# Nanobody variants against the toxin RelE from Aliarcobacter

The site poses a mixed chemical problem. Several lysines crowd it with positive charge, while a few greasy side chains on neighboring strands and loops offer something to bury, and an aspartate sits close by. A binder has to cover the greasy part and still live with the charge. The target is RelE, the toxin half of a toxin-antitoxin pair, and the binder is a nanobody. All structures and binding outcomes here are computed predictions; nothing has been measured at the bench.

Target sequence: MIVKATSQFFKKRDSLISKGIISLEEYEETRDRFKANPKDPKIRPHKIDCKKSQTIISISIVNKQERILVNMKDCDDTIAIFSWIGKHREYEKIIKDSRNCKSIFIDCEEAQKALEV

Starting nanobody: QVQLVESGGGLVQAGGSLRLSCAASGRTSLLYAMGWFRQAPGKEREFVAAIDLFDGTTYYADSVKGRFTISRDNAKNTVYLQMNSLKPEDTAVYYCAAKLKFNNEFTSPSEYSYWGQGTQVTVSS

The predicted pose of the binder on its target:
């Protein structure tokens, strides 16, 4: 499994860090736990029902309520793309409206262009 | 790389029960689901049951609902198929399969990346 992120994800992550909402260490532990085991209970993984064929997994920043939304793409190999990060209230808006779910979908071409985490 | 080893097959009378086991080894942390398929002579391989390894959701073919139960142990590297009220029509080679693809297609053999060698189940009348 290859793990990548969008440039927009990094901008939002850095904003949350600069505001003291999460730390770089908390992000890095969350990332490393996901890379080792996407089912790790410390990151509280959940599938998001977007009523589409594309699989979205929600994980929590360790010891925080903030969520990362991960696009899981099968592009010859499985590519996991950190596509969104935010506070729980913003996360709830995305998962309650299937149109908002579509805003984080990506295709294999976009997945190949994504950045290292 | 993942290796799957089935066990627990055999000969049983109609109305009887059998429990199949599938042990997974290797890089199992990335598996999305595990499942069971079966193939009778002269027939195509058909879906029996699957379990999502993220949330434990189970899926069953209509022909086995209420009689078969798929489960996993706490180690999460072994899945079981408890087969109750067995019928002669359940006679087949049963295959364990493991799925890497993160999609909602659990019933198609083409979506599964790893396969066991199979175990024979024979139900006599």
């Amino acid at each position: 499994m290859i793990v990548k992120a969008t440039s927009q994800f990094f901008k939002k992550r850095d904003s949350l860090i600069s505001k003291g909402i999460i730390s770089l260490e908390e992000y890095e532990e969350t990332r490393d736990r996901f890379k080792a085991n996407p089912k790790d209970p410390k990151i509280r993984p959940h599938k998001i029902d977007c009523k589409k064929s594309q699989t979205i997994i929600s994980i929590s920043i360790v010891n925080k309520q903030e969520r990362i939304l991960v696009n899981m793409k099968d592009c010859d190999d499985t590519i996991a793309i950190f596509s969104w990060i935010g506070k729980h209230r913003e996360y709830e808006k995305i998962i309650k409206d299937s149109r908002n779910c579509k805003s984080i979908f990506i295709d294999c071409e976009e997945a190949q262009k994504a950045l290292e985490v | 790389q993942v290796q799957l080893v089935e066990s627990g097959g055999g000969l049983v009378q109609a109305g009887g029960s059998l429990r199949l086991s599938c042990a997974a080894s290797g890089r199992t942390s990335l598996l999305y689901a595990m499942g069971w398929f079966r193939q009778a002579p002269g027939k195509e391989r058909e879906f029996v049951a699957a379990i999502d390894l993220f949330d434990g959701t189970t899926y069953y073919a209509d022909s086995v609902k209420g009689r078969f139960t798929i489960s996993r142990d706490n180690a999460k590297n072994t899945v079981y198929l408890q087969m109750n009220s067995l019928k002669p029509e359940d006679t087949a080679v049963y295959y364990c399969a493991a799925k890497l693809k993160f999609n909602n297609e659990f019933t198609s053999p083409s979506e599964y990346s790893y396969w066991g060698q199979g175990t024979q189940v024979t139900v006599s009348s």

Numbering runs sequentially along each chain, not by an antibody scheme. In the starting model, the binder's CDR1 lies along the target's loop from Asn37 to Lys39, with Tyr32 reaching Lys47. In CDR2, Asp52 forms a salt bridge with Lys47, and Phe54 lies against Pro38, Lys39, Pro45 and Ile57. In CDR3, Lys101 pairs with Asp74, and Phe102 covers the strand residues.

1. The first variant carries two replacements, leucine 30 to threonine in CDR1 and phenylalanine 102 to leucine in CDR3. Leu30 rests on the target's Met1 and Pro38; Phe102 covers Thr55, Ile57, Met72 and Thr78 and makes a backbone hydrogen bond to Thr55. Together the replacements are predicted to be a large loss for binding, so the parent sequence stays as it is. The model gives no reliable placement for either new side chain. One inference is that both positions give up greasy bulk, but the two effects cannot be separated.

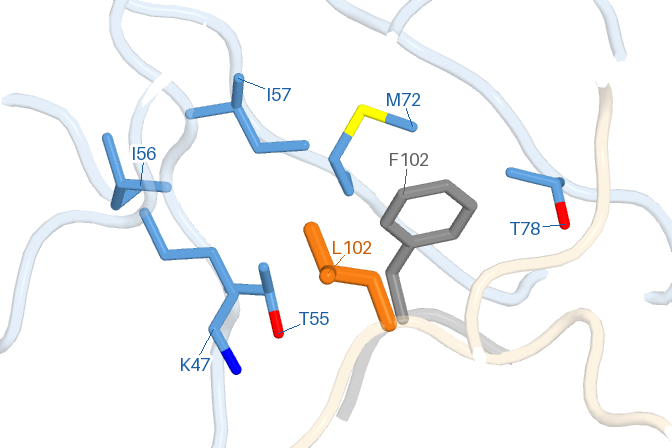
Phenylalanine 102 to leucine, old side chain in gray and new one in orange, with the target's Thr55, Ile57, Met72 and Thr78 among the residues in blue. Dashes in these pictures mark polar contacts in a single prediction; the description keeps to bonds found in a majority of the models.

2. The next replacement is asparagine 104 to aspartate, in CDR3. Asn104 only grazes the target's Lys47 and Lys52. Binding-wise, the variant is predicted to be about unchanged, and the parent sequence is kept. Asp104 makes equally light contact with Lys52, Ser53 and Thr55. No salt bridge to a lysine appears, which may be why the added negative charge brings no advantage.

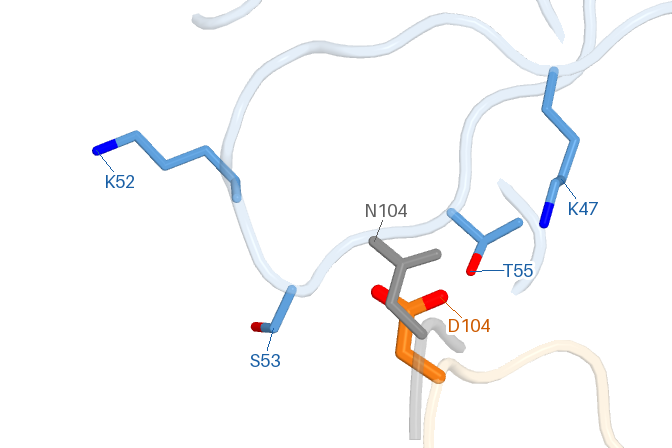
Asparagine 104 to aspartate, beside the target's Lys47, Lys52, Ser53 and Thr55.

3. This variant combines leucine 30 to phenylalanine with phenylalanine 102 to tryptophan. In the parent sequence, Leu30 touches the target's Met1 and Pro38, and Phe102 covers Thr55, Ile57, Met72 and Thr78. Set against that parent, the double variant is predicted to be better, and both replacements are carried forward. Phe30 now also reaches Lys35 and Ala36. Trp102 lies on Pro38, Ile57, Met72 and Thr78 and keeps its backbone hydrogen bond to Thr55. Elsewhere, the binder's Asp55 gains a salt bridge with Lys47. Larger aromatic surface is a plausible reason, though the pair does not show which replacement matters more.

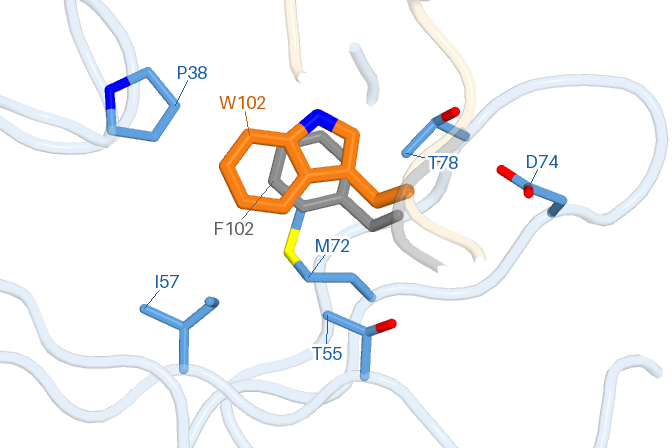
Phenylalanine 102 to tryptophan, with the target's Pro38, Thr55, Ile57, Met72, Asp74 and Thr78.

4. Here the replacement is phenylalanine 54 to tyrosine, in CDR2. Phe54 now sits against the target's Lys39, Pro45, His46, Lys47 and Ile57. If tyrosine is engineered in, the target is predicted to find the nanobody a looser partner, and the parent sequence keeps Phe54. Tyr54 loses His46 but touches Pro38, and its side chain hydrogen-bonds to the Pro38 backbone. The binder's Asn103 also gains a backbone hydrogen bond to Asp74. These contacts do not explain the loss.

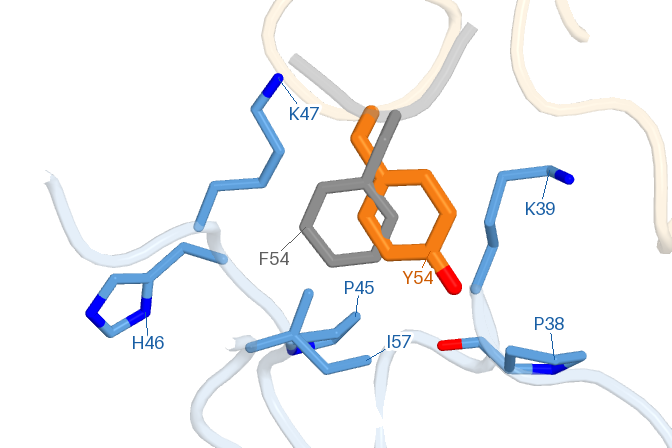
Phenylalanine 54 to tyrosine, near the target's Pro38, Lys39, Pro45, His46, Lys47 and Ile57.

5. Two CDR1 replacements come together, serine 29 to leucine and leucine 31 to methionine. The side chain of Ser29 hydrogen-bonds to the backbone of the target's Ala36, and the residue also touches Asn37. Both Ser29 and Leu31 make backbone hydrogen bonds to Lys39. The predicted effect on binding is strongly detrimental, and neither replacement is kept. The nanobody settles in a different pose, where Leu29 has no lasting contact and Met31 lies on Met72 and Thr78. Losing the polar contacts along the loop may contribute, but the pair cannot be untangled.

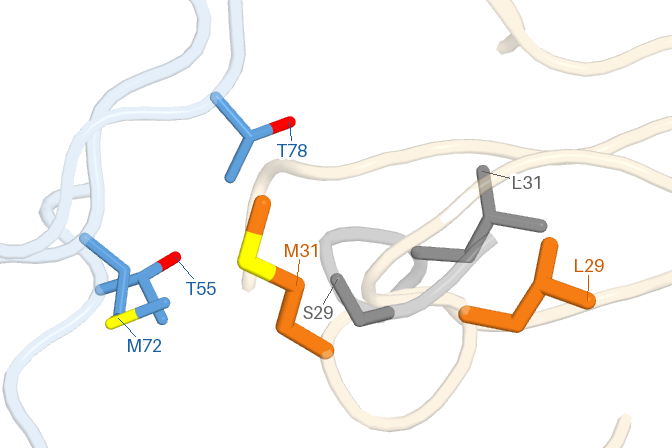
Serine 29 to leucine and leucine 31 to methionine, with the target's Thr55, Met72 and Thr78.

6. Position 29 is now changed alone, serine to glutamine. Ser29 has the contacts just described, to the target's Ala36, Asn37 and Lys39. Within the binder, this change is predicted to increase affinity for the target, and Gln29 joins the parent sequence. Gln29 keeps the contact with Asn37 and the backbone hydrogen bond to Lys39, but the side-chain bond to Ala36 is gone. The contact list is shorter, so it does not account for the gain.

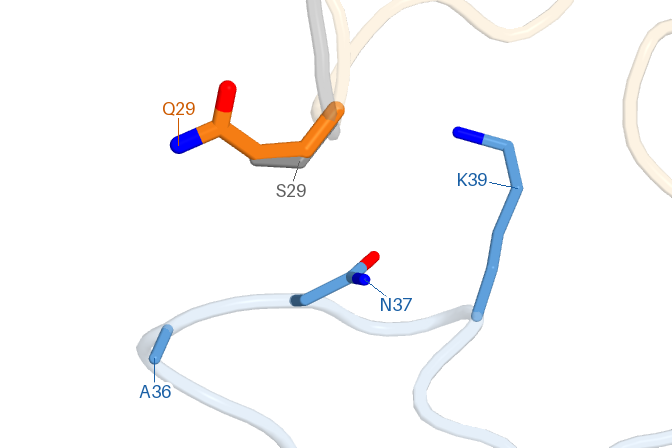
Serine 29 to glutamine, beside the target's Ala36, Asn37 and Lys39.

7. This variant pairs asparagine 104 to leucine with glutamate 111 to asparagine, both in CDR3. Asn104 lightly brushes the target's Lys52, Ser53 and Thr55, and Glu111 has no lasting contact. The pair is predicted to be a gain for binding, and both replacements are carried forward. Leu104 settles against Ser53, while Asn111 remains out of contact. Firmer contact at 104 may help, but the benefit cannot be assigned to either replacement.

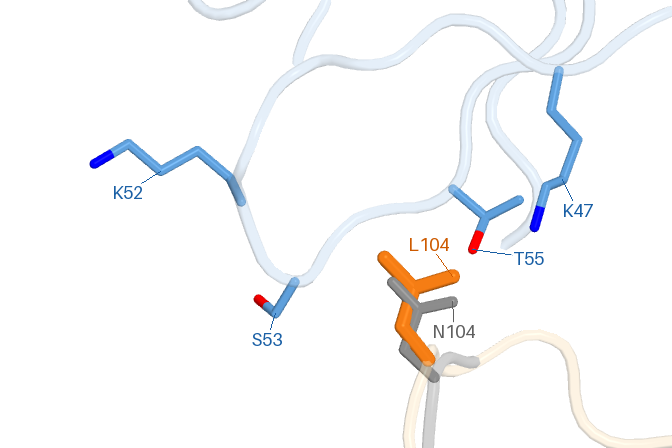
Asparagine 104 to leucine, near the target's Lys47, Lys52, Ser53 and Thr55.

8. Position 30 is tested by itself, phenylalanine to leucine. Phe30 covers the target's Met1, Ala36 and Pro38. Binding-wise, the leucine variant is predicted to be impaired, so Phe30 stays. Leu30 holds on to Pro38 alone, even though the binder's Asn103 gains a hydrogen bond to Asp74. The likely reason is that leucine is smaller than phenylalanine and covers less of this greasy corner.

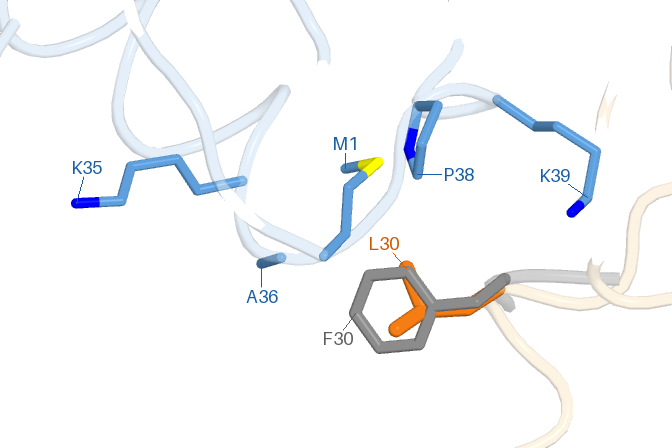
Phenylalanine 30 to leucine, with the target's Met1, Lys35, Ala36, Pro38 and Lys39.

9. Tryptophan 102 to phenylalanine is combined with leucine 104 to asparagine. Trp102 covers the target's Thr55, Ile57 and Met72 and makes backbone hydrogen bonds to Thr55 and Asp74; Leu104 touches Ser53. Compared with the parent sequence, this variant is predicted to be worse, and neither replacement is kept. Phe102 keeps both backbone bonds but trades Ile57 for Thr78, and the side chain of Asn104 hydrogen-bonds to the Lys52 backbone. Reduced greasy surface is a reasonable inference, with the share of each position unknown.

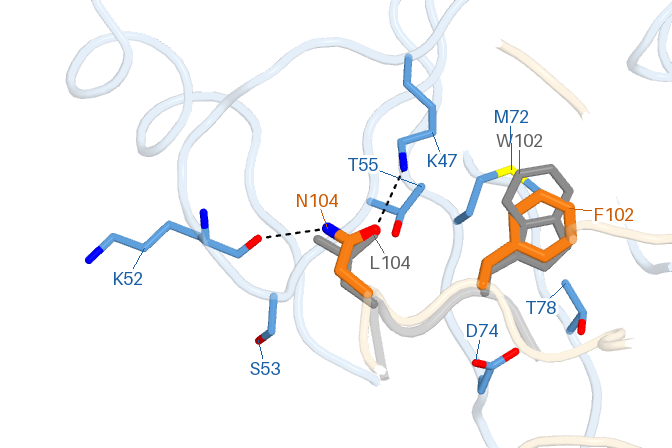
Tryptophan 102 to phenylalanine and leucine 104 to asparagine, with the target's Lys52, Ser53, Thr55, Met72 and Asp74 among the residues drawn.

10. Tryptophan 102 to phenylalanine returns, this time with phenylalanine 106 to proline. Trp102 has the contacts given above, and Phe106 has no steady hold on the target. With these two replacements engineered in, the target is predicted to find the nanobody a looser partner; the parent sequence is retained. Phe102 touches Lys47, Thr55, Ile57 and Met72 but loses its backbone bond to Thr55, while Pro106 stays out of contact. Tyr32 of the binder lets go of Lys47, although Lys101 and Asn103 gain hydrogen bonds. The smaller aromatic ring may again be part of the cause, but proline 106 could contribute too.

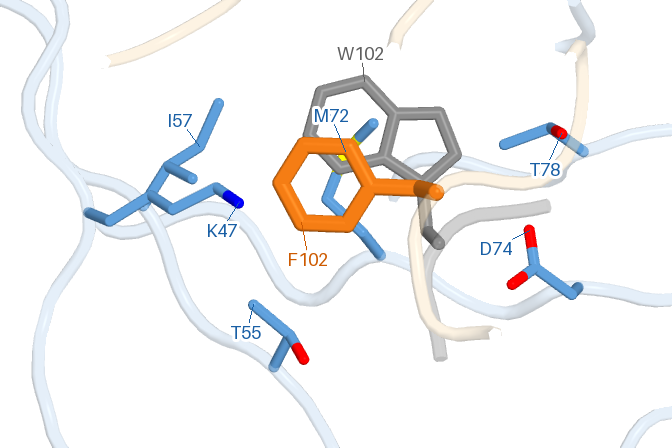
Tryptophan 102 to phenylalanine, near the target's Lys47, Thr55, Ile57, Met72, Asp74 and Thr78.

11. The replacement is leucine 31 to valine, in CDR1. Leu31 meets the target through a backbone hydrogen bond to Lys39. The predicted effect on binding is about neutral, and the parent sequence keeps leucine. Val31 makes the same backbone bond. Around it, Asn103 gains hydrogen bonds to Thr55 and Met72, while Phe30 loses Ala36 and Tyr32 no longer lies on Lys47. The unchanged bond at 31 fits the result, since it does not depend on the side chain.

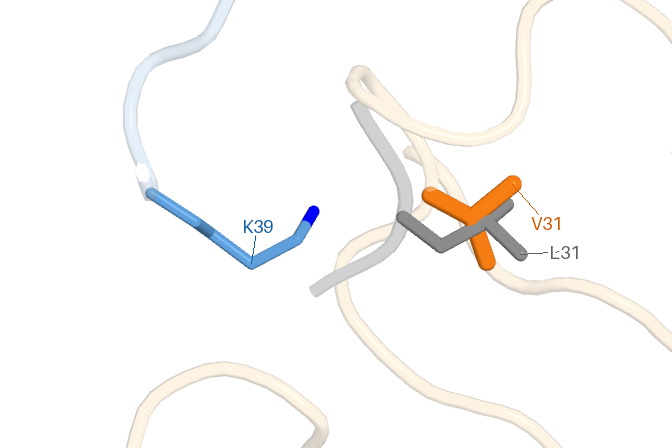
Leucine 31 to valine, beside the target's Lys39.

12. The same position now goes from leucine 31 to arginine. The starting contact is again the backbone hydrogen bond to the target's Lys39. Within the binder, this change is predicted to leave affinity for the target about the same, and it is not carried forward. Arg31 keeps the bond and adds no other contact. Its positive charge gains no acidic partner, which is consistent with the absence of any benefit.

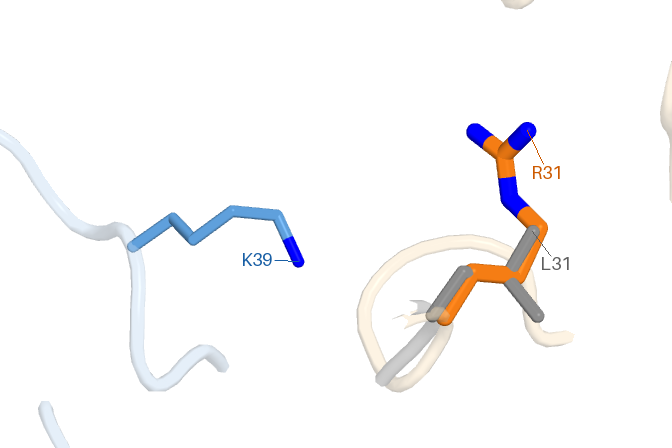
Leucine 31 to arginine, beside the target's Lys39.

13. Phenylalanine 54 to tyrosine is tried again, now in a parent sequence that carries Gln29, Leu104 and Asn111. Phe54 touches the target's Lys39, Pro45, His46, Lys47 and Ile57. This time the replacement is predicted to be roughly binding-neutral, and phenylalanine remains. Tyr54 touches only Lys39 and Ile57. The contacts do not explain why the loss seen in the earlier parent is absent here.

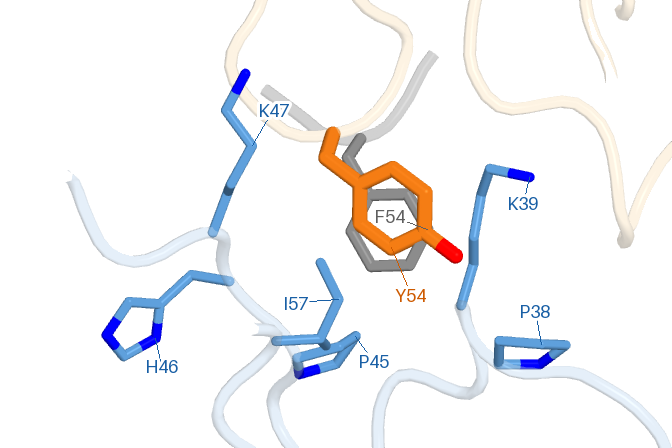
Phenylalanine 54 to tyrosine in the later parent sequence, with the target's Pro38, Lys39, Pro45, His46, Lys47 and Ile57.

14. Two CDR3 replacements are made, leucine 100 to valine and leucine 104 to arginine. Leu100 just grazes the target's Thr78, and Leu104 rests on Ser53. Binding-wise, the variant is predicted to be about unchanged, and the parent sequence stands. Val100 grazes Thr78 as before. Arg104 forms a salt bridge with Asp49 and hydrogen-bonds through its side chain to the Lys52 backbone. These polar contacts may simply offset the lost contact with Ser53.

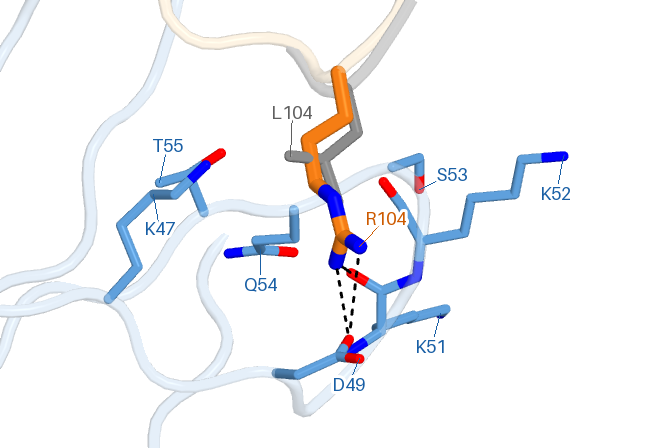
Leucine 104 to arginine, with the target's Asp49, Lys52 and Ser53 among the residues drawn.

15. Aspartate 52 to glutamate is combined with phenylalanine 54 to tyrosine, both in CDR2. Asp52 forms a salt bridge with the target's Lys47, and Phe54 has the contacts listed for the previous tyrosine variant. Against the parent sequence, the pair is predicted to be far worse, and it is dropped. Glu52 keeps the salt bridge, but the pose shifts and Tyr54 loses Lys47 and Ile57. Tyrosine 54 alone is about neutral in this parent, so the longer acid, or its combination with tyrosine, is the likelier source of the loss.

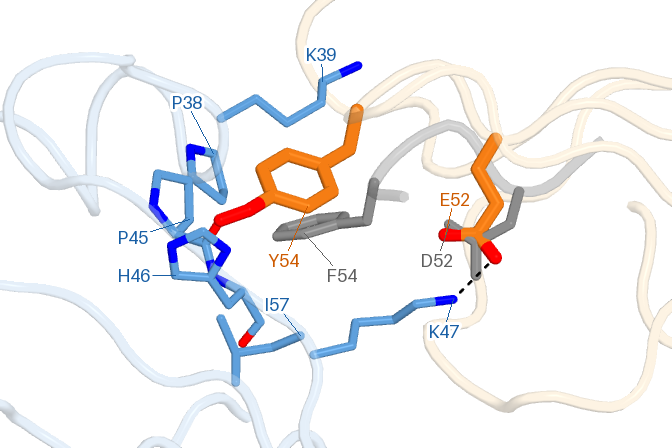
Aspartate 52 to glutamate and phenylalanine 54 to tyrosine, near the target's Lys39, Pro45, His46, Lys47 and Ile57.

16. Position 30 changes from phenylalanine to serine. Phe30 covers the target's Met1, Ala36 and Pro38. If serine is engineered in, the target is predicted to find the nanobody a much looser partner, and Phe30 is kept. Ser30 does no more than graze Lys39. A small polar side chain probably cannot replace the greasy cover that the aromatic ring provides.

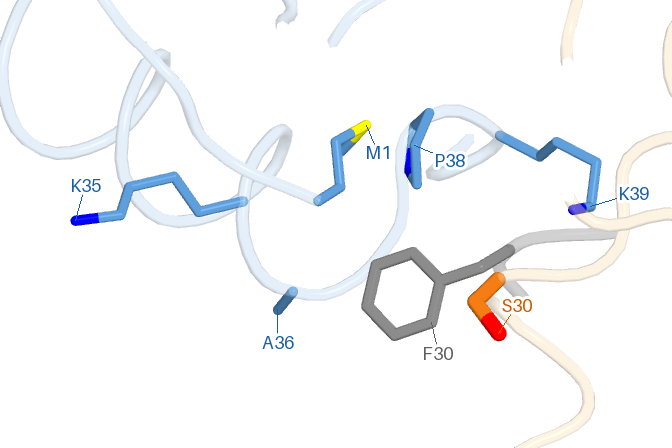
Phenylalanine 30 to serine, with the target's Met1, Lys35, Ala36, Pro38 and Lys39.

17. The variant joins tyrosine 32 to asparagine with phenylalanine 54 to isoleucine. Tyr32 hydrogen-bonds to the target's Lys47 and lies against it; Phe54 touches Lys39, Pro45, His46, Lys47 and Ile57. The predicted effect on binding is about neutral, so the parent sequence is unchanged. Asn32 keeps the hydrogen bond, and Ile54 keeps every contact except Ile57. Polarity at 32 and greasy character at 54 both survive, which may explain the tolerance.

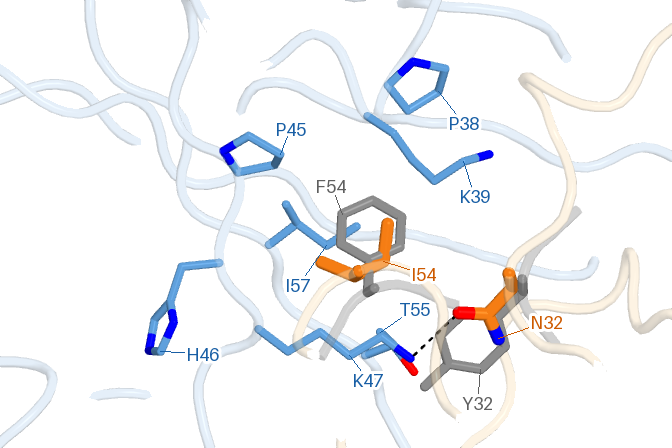
Tyrosine 32 to asparagine and phenylalanine 54 to isoleucine, with the target's Lys39, Pro45, His46, Lys47 and Ile57 among the residues drawn.

The best design overall is the parent sequence set by the seventh variant. It differs from the start by Gln29, Phe30, Trp102, Leu104 and Asn111, and is predicted to bind far better, with moderate confidence in its modelled interface.

Final nanobody: QVQLVESGGGLVQAGGSLRLSCAASGRTQFLYAMGWFRQAPGKEREFVAAIDLFDGTTYYADSVKGRFTISRDNAKNTVYLQMNSLKPEDTAVYYCAAKLKWNLEFTSPSNYSYWGQGTQVTVSS

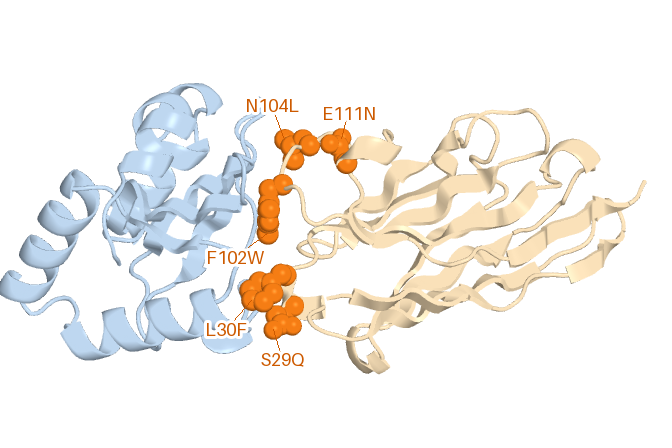
The whole modelled complex, target in pale blue and nanobody in pale orange, with the side chains that differ from the start as orange spheres.

## What this target wants from a binder

The predictions favor large aromatic side chains at two places. At binder position 30, phenylalanine covers the target's Met1, Ala36 and Pro38; leucine is weaker and serine much weaker, each tested alone. At 102, tryptophan over Thr55, Ile57 and Met72 looks best, though every test there came with a second replacement.

Around the lysines, polar and acidic partners fit. Asp52 pairs with Lys47 and is best left alone, since the glutamate variant fared badly, albeit alongside tyrosine 54. Position 32 seems to need a hydrogen-bonding side chain for Lys47, and asparagine appears to serve as well as tyrosine. At 29, glutamine is favored over serine, while leucine is suspect because it failed only in company with methionine 31.

Other positions are more forgiving. Position 31 works through its backbone and accepts valine or arginine. Position 54 suits a greasy side chain, with phenylalanine a safe choice and tyrosine never better. At 104, leucine and arginine look similar, with the doubt that comes from paired replacements. Above all, the predictions advise against shrinking the aromatic cover at 30, and probably at 102.